Mutating an antibody Fv against a host attachment protein

The target is a host attachment protein from a Verrucomicrobiota bacterium, possibly a single domain of it.

Target sequence: MAHLLIVADRGNVKAYTVQKNPAHGRTAVLVDQLQFTEAHQRYQDQLTDQAGAFPKGDSAGQGNGIAERQTMETEKDARLFHRVGQAITEIVSRHQPLRWSVAIPAEINPHILQHVPSKLRESLRDNLKHDYVKTPASELLKRFGVE

Starting Fv, with its heavy chain (HC) and light chain (LC) each numbered sequentially: VH: DVQLQESGPSLVKPSQTLSLTCSVTGDSITGTEWSWIRKFPGNRLEYMGYVVIDDKNNYNPSLKSRISITRDTSKNQYYLDLNSVTTEDTATYYCANLSRNYWGQGTLVTVSA VL: DIVLTQSPATLSVTPGNSVSLSCRASQSVSQLLHWYQQKSHESPRLLIKYASILESGIPSRFRGRGRGTRFRLSINSVETEDFGMYFCQQNYGIISTFGGGTKLEIK

Predicted complex (target, then binder):
Amino acid sequence: MAHLLIVADRGNVKAYTVQKNPAHGRTAVLVDQLQFTEAHQRYQDQLTDQAGAFPKGDSAGQGNGIAERQTMETEKDARLFHRVGQAITEIVSRHQPLRWSVAIPAEINPHILQHVPSKLRESLRDNLKHDYVKTPASELLKRFGVE
Amino acid sequence: DVQLQESGPSLVKPSQTLSLTCSVTGDSITGTEWSWIRKFPGNRLEYMGYVVIDDKNNYNPSLKSRISITRDTSKNQYYLDLNSVTTEDTATYYCANLSRNYWGQGTLVTVSA
Amino acid sequence: DIVLTQSPATLSVTPGNSVSLSCRASQSVSQLLHWYQQKSHESPRLLIKYASILESGIPSRFRGRGRGTRFRLSINSVETEDFGMYFCQQNYGIISTFGGGTKLEIK
């Protein structure tokens, strides 16, 4: 397999292979995917419950329940990012591409990518800080600059 | 081979808009992220921002009110506009694509009365 | 902003000796840190990506190490073509930043 394109966000990982088609040139074909619906729902629920717990303008806001709550949210995010990074790792390891590229939203990109082993980064071509999970396969080659 | 070439004025007056063009050959600018980076006198490098196909650009917060990065895919060119320049904007400006390790040769722009 | 502090600012070395350059980040950048060389009148040249991966075409005397907030670039047996500026660059934040640089010069 020459090139694997991976798109991911908080709840999804999708992998596409770049294939040559005599009639259409190159196409992106979905070959793997994983979904984490439970993590997505819990994050939204937690965010709603936090709305009134955050005192404004207080530099000491970390000294009471806020610090413990922030630690719990950090731990939930860390588990989610680990699972997404693990999924990317498993997909790349399973398909053994010569090159792979990934797109992950800017805000979570480094937090997920840090869980991908250094060995796999040798073949990583593009690391794009964008959410392309909902992008149609017909547009992915353009987004990754592979046409 | 891929080549990036900066072009534009080498002298701009304070309060004016600095406008530069990056012409790209050997690869298409329609995908990935295409950046502007500048090097000040004294060898300090600053990442300015990038343009991307869906216009979800990210700019250095220190420049956000003054910077615009745009593109013309039909010409395979992308552009830097930096408004309200001062002498502190004097630098060598590079177009670049960091994920692909593409760099232009750089162009010196001096901001002086 | 993620601040990268490079030290020393200037490093004088006799060719044949080995050197180590330091880059310290104001917060963890994991391994999303890269090293560039820039000689006078040239564009930056990527040496090391993701803290430790040697870029294609770069001599094996260059070696990168580190994770989190502390990173080093080593040059084993410095050659005359190695003199110039060295920058670390992080791609962890939404906006990338560069270190202030280390000038490697002949002693």

All structures and binding outcomes described here were computed, and none was measured.

The first trial made the mutation HC G31W in CDR-H1, where the glycine had only grazed target residues K142, R143 and G145. Predicted affinity was much lower than for the starting design, and the variant could not be placed on the target with confidence. That left no new contacts to interpret, but the loop may have run too close to the target to make room for tryptophan.

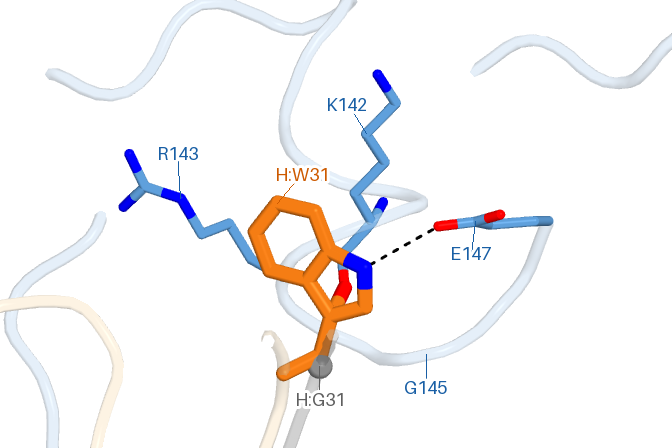
HC G31W near target K142, R143, G145 and E147, with the old side chain in gray, the new one in orange and target residues in blue. These views use one predicted model apiece and draw its polar contacts as dashes; only those that persist from model to model count as bonds in the text.

Trial 2 paired HC I53P in CDR-H2 with LC L32V in CDR-L1. The isoleucine had rested against target K142 and R143, and the leucine against target P110. Predicted affinity decreased. The proline kept only R143, and the shorter valine hardly reached P110. HC E33 also lost its hydrogen bond to target H130, and HC R100 its packing against target R125. A stiffened loop or thinner packing could have been responsible, and the two mutations could not be judged separately.

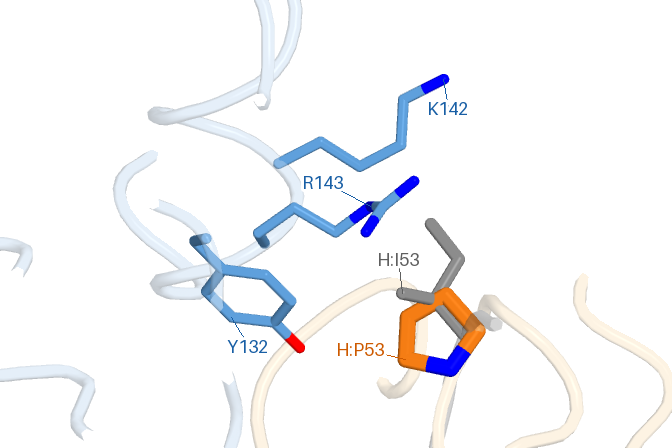
HC I53P with target Y132, K142 and R143.

Trial 3 combined HC T32H with HC R100Q. The threonine had packed against target L128 and F144 and shared a backbone hydrogen bond with R143. The arginine, in CDR-H3, had formed a salt bridge with target D126, hydrogen-bonded to the backbone of F144 and G145, and lain against the like-charged R125. Predicted affinity fell sharply, and no reliable pose emerged. Glutamine cannot form a salt bridge, and histidine might have crowded the threonine's site, so either mutation could have done the damage.

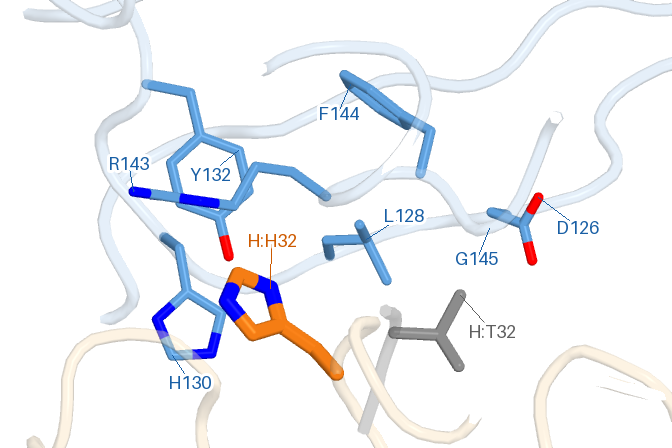
HC T32H, laid onto the earlier design's pose, with target D126, L128, H130, Y132, R143, F144 and G145.

In trial 4, LC Y92R replaced a CDR-L3 tyrosine that had lain against target P110 and H111 and hydrogen-bonded to the histidine. The result was lower predicted affinity. Arginine still touched P110 but lost H111 altogether. This end of a target helix seemed better suited to a flat ring with a hydroxyl than to a flexible, charged side chain.

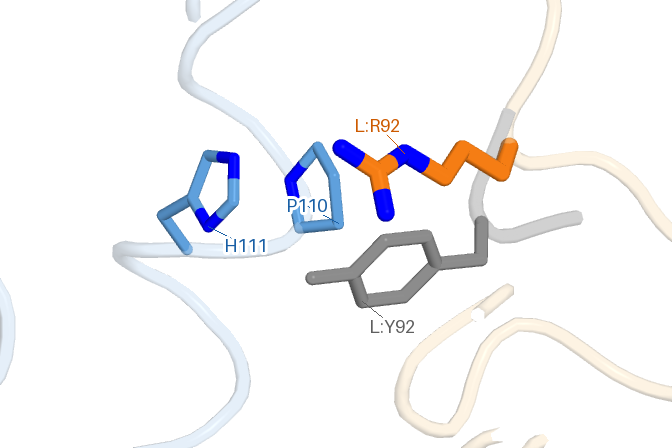
LC Y92R with target P110 and H111.

Trial 5 tested HC V52M, at a CDR-H2 position where valine had touched only target H130. Predicted affinity increased, and this variant replaced the starting design as the running best. Methionine kept H130 and also reached target L128 and Y132. Around it, HC D54 gained a hydrogen bond to Y132 and HC D55 settled against H130. Farther off, HC D27 formed a salt bridge with target R125, while HC E33 gave up its hydrogen bond to H130. The long, flexible, nonpolar side chain probably covered a patch of leucine and aromatic rings that valine was too short to span.

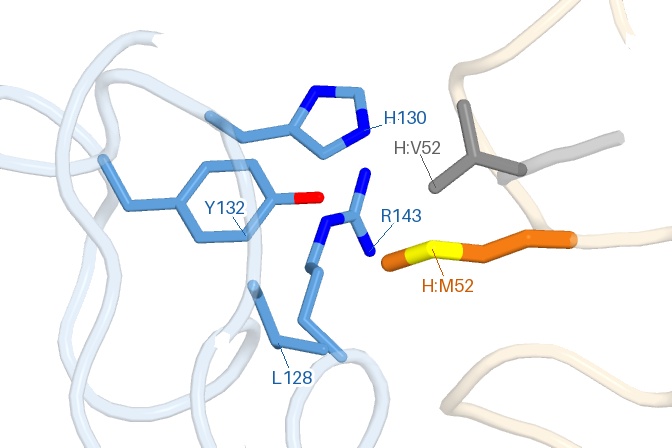
HC V52M with target L128, H130, Y132 and R143.

With HC M52 carried forward, trial 6 introduced HC I53N and LC L32M. As before, the isoleucine had contacted target K142 and R143, and the leucine P110. Predicted affinity was lower than for the running best. Asparagine held only R143, whereas methionine preserved the P110 contact. LC S30 gained a hydrogen bond to target Q114, but the contacts of HC D54 with Y132 and HC D55 with H130 disappeared. Those losses lay beside the asparagine, hinting at a disturbed CDR-H2, though neither mutation was tested alone.

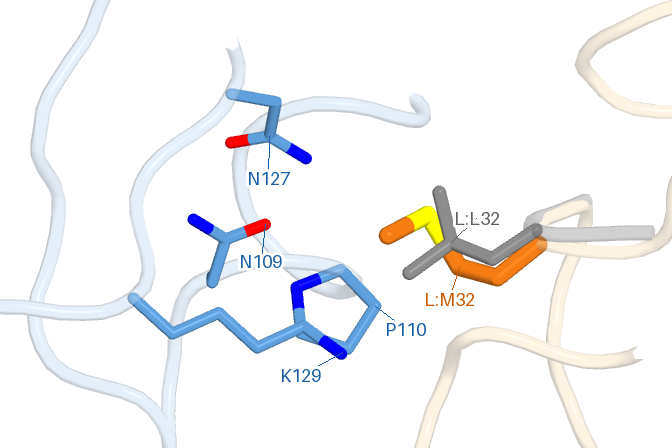
LC L32M with target N109, P110, N127 and K129.

Trial 7 changed only the leucine that sat against target P110, with LC L32F. Predicted affinity stayed about the same, so the running best was kept. The ring touched both P110 and target L113, and LC I94 picked up target A106. Meanwhile HC D54 lost its hydrogen bond to Y132, and LC I53 lost contact with target S118. The site evidently had room for a larger hydrophobic residue, but the gains and losses may have cancelled.

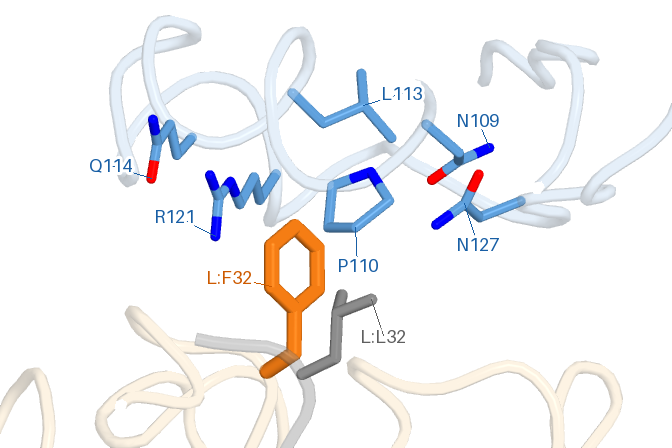
LC L32F with target N109, P110, L113, Q114, R121 and N127.

Trial 8 brought together HC T32Q and HC D55N. The threonine had been packed against target L128 and F144, with its backbone bonded to R143, and the aspartate had leaned on H130. Predicted affinity went down. Glutamine kept the backbone bond but touched G145 instead of the hydrophobic pair, and asparagine made no lasting contact. HC K56 took over at H130, HC E33 bonded to the backbone of target K129, and HC R100 packed against D126. However, HC M52 slipped off L128, and the interactions of HC D27 with R125 and HC D54 with Y132 were lost. Poorer coverage of L128 was a plausible cause, but it could not be assigned to one mutation.

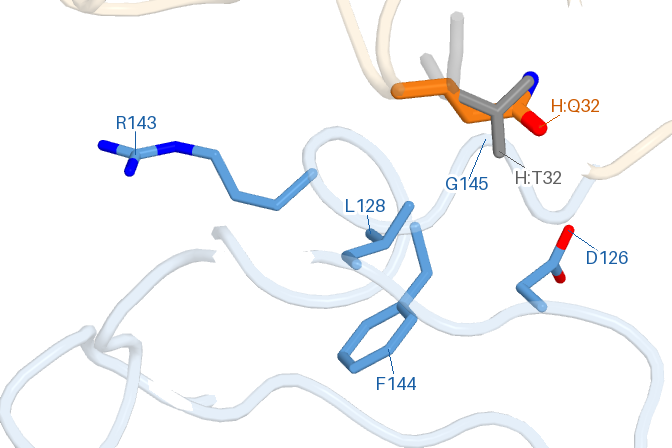
HC T32Q with target D126, L128, R143, F144 and G145.

In trial 9, HC T32G removed the same threonine side chain from target L128 and F144, while LC G93L replaced a CDR-L3 glycine whose backbone had hydrogen-bonded to target K129. The pair lowered predicted affinity. HC G32 retained only the backbone bond to R143, and LC L93 merely brushed K129, without the hydrogen bond. HC R100 lost its bond to the G145 backbone, while LC S30 gained one to Q114. Glycine can adopt backbone shapes that leucine disfavors, so LC G93 may have been what let the loop meet K129, although lost threonine packing was also a candidate.

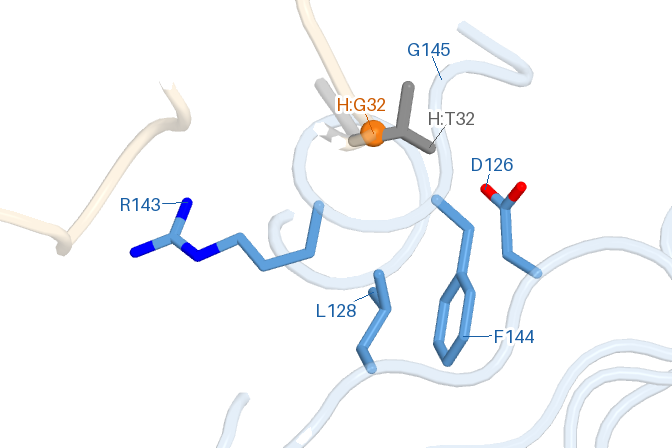
HC T32G with target D126, L128, R143, F144 and G145.

Trial 10 made HC T30R in CDR-H1, where threonine had rested on target K142. A large decrease in predicted affinity followed. Arginine made only glancing contact with K142 and target E147. HC D55 came away from H130, and LC I94 gained A106. Placing a long, positive side chain beside K142 and R143 may have added repulsion while sacrificing a snug contact.

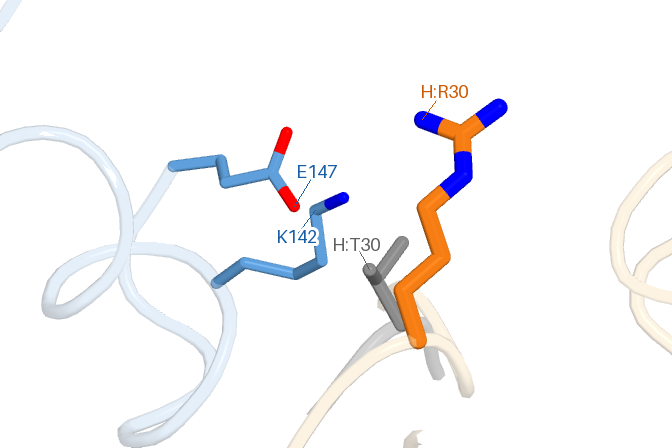
HC T30R with target K142 and E147.

Trial 11 was HC D55E, which lengthened the aspartate lying against target H130 by one carbon. Predicted affinity was far lower. Glutamate found no stable partner, and both the HC D27 salt bridge to R125 and the HC D54 hydrogen bond to Y132 vanished. Since the charge was unchanged, aspartate's shape may have mattered to the CDR-H2 turn. The contacts alone did not explain so large a drop.

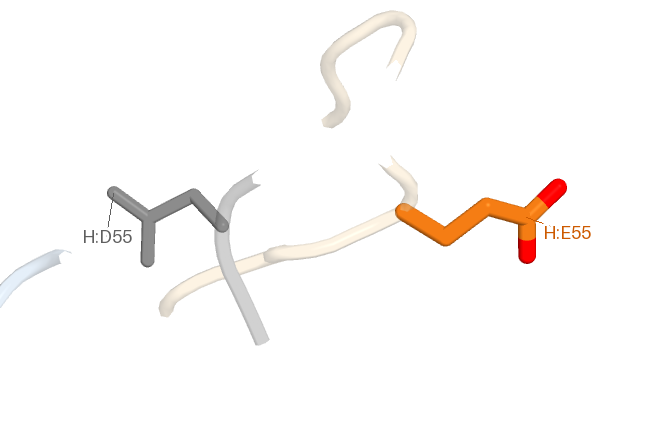
HC D55E, with the old binder laid onto the new pose and no target residue close enough to be drawn.

Trial 12 joined HC S99N in CDR-H3 with LC S52T in CDR-L2. The HC serine had hydrogen-bonded to target D126, and the LC serine had only skimmed target S118. Predicted affinity was higher, and both mutations entered the running best. Asparagine packed against D126 and hydrogen-bonded to the backbone of target N127, while threonine remained at the fringe of S118. HC E33 gained packing on L128 and HC R100 on D126, although HC D27 lost R125 and LC I53 lost S118. An amide is a good partner for the backbone of a strand, which made the asparagine the likelier contributor, but no variant separated the two.

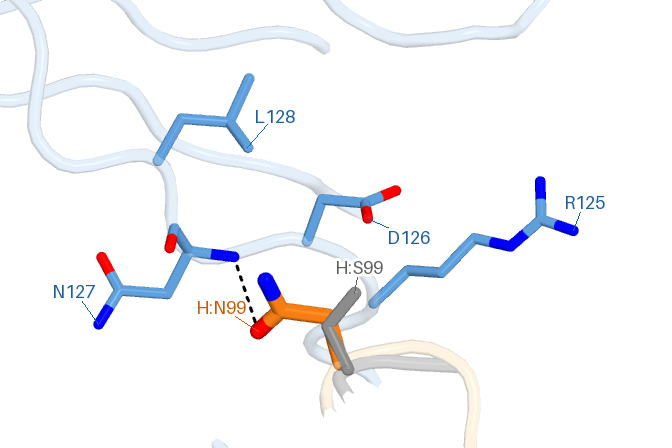
HC S99N with target R125, D126, N127 and L128.

On this new background, trial 13 tried HC I53Y at the isoleucine that contacted target K142 and R143. Predicted affinity was essentially unchanged, and the mutation was not kept. Tyrosine packed only against R143, and HC M52 lost Y132. Proline and asparagine had also let go of K142, so that loss by itself was a weak explanation for the earlier decreases. A broad ring against the arginine may have compensated in a way those smaller residues could not.

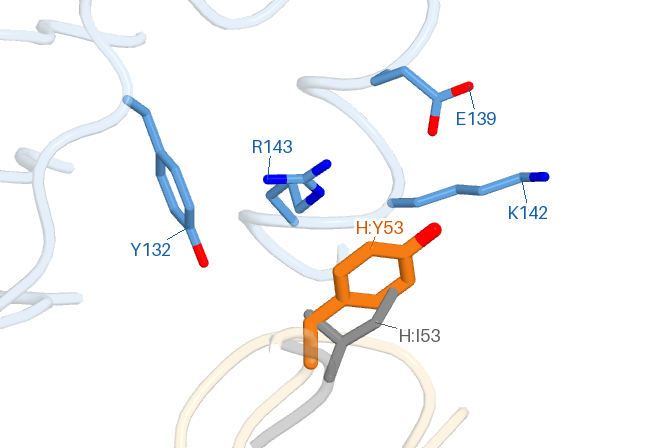
HC I53Y with target Y132, E139, K142 and R143.

Trial 14 applied HC T32G alone. In the running best, the threonine had touched target F144 and made its backbone hydrogen bond to R143. There was no clear change in predicted affinity, and the threonine stayed. Glycine preserved the backbone bond but lost F144. HC D27 regained its salt bridge to R125, while HC M52 lost Y132 and HC R100 lost its packing on D126 and its bond to G145. The side chain thus appeared dispensable here, which pointed to LC G93L as the main cost in trial 9, with the caveat that the backgrounds differed.

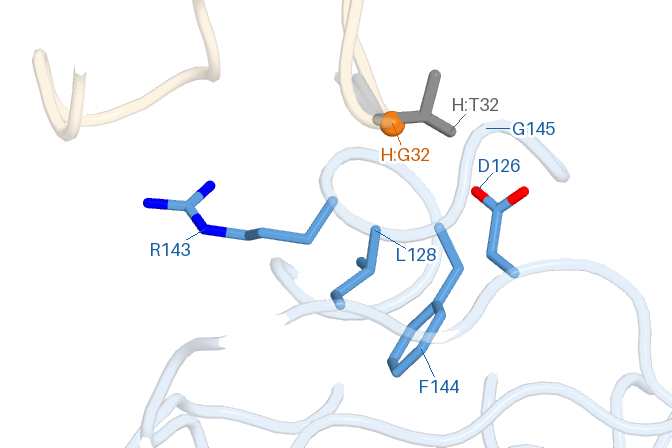
HC T32G with target D126, L128, R143, F144 and G145.

The best design overall came from trial 12 and carried HC V52M, HC S99N and LC S52T. Its predicted affinity was much higher than that of the starting design, and its interface was modelled with confidence.

Final sequence: VH: DVQLQESGPSLVKPSQTLSLTCSVTGDSITGTEWSWIRKFPGNRLEYMGYVMIDDKNNYNPSLKSRISITRDTSKNQYYLDLNSVTTEDTATYYCANLNRNYWGQGTLVTVSA VL: DIVLTQSPATLSVTPGNSVSLSCRASQSVSQLLHWYQQKSHESPRLLIKYATILESGIPSRFRGRGRGTRFRLSINSVETEDFGMYFCQQNYGIISTFGGGTKLEIK

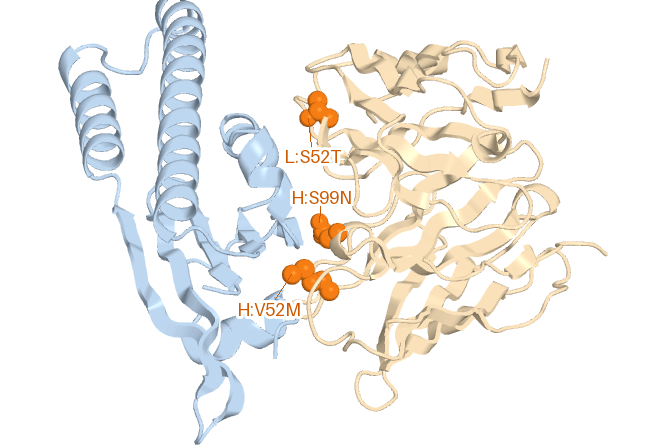
The final complex, with the target in pale blue, the binder in pale orange and the side chains that differ from the start as orange spheres.

The predictions favored a binder that gripped the target strand from D126 to K129 and covered the nonpolar surface beside it. A long, flexible hydrophobic residue at HC 52, reaching target L128 and Y132, was the clearest gain. Along the strand, the favored arrangement had an amide at HC 99 for the N127 backbone, arginine at HC 100 for D126, and LC N91 and G93 bonding to K129, though none of these was tested in isolation.

At the target helix bearing K142, R143 and F144, the predictions favored small residues at HC 30 to 32, which let the backbones hydrogen-bond, along with isoleucine or tyrosine at HC 53. HC D54, never mutated, supplied a salt bridge to R143. At target P110 and H111, they favored tyrosine at LC 92 and leucine or phenylalanine at LC 32.

The single mutations to avoid, going by predicted affinity, were arginine at HC 30 or LC 92, tryptophan at HC 31 and glutamate at HC 55. Aspartate remained the preferred residue at HC 55 even though it made no steady target contact in the final model, so residues that may shape a loop deserve as much care as those that touch the target.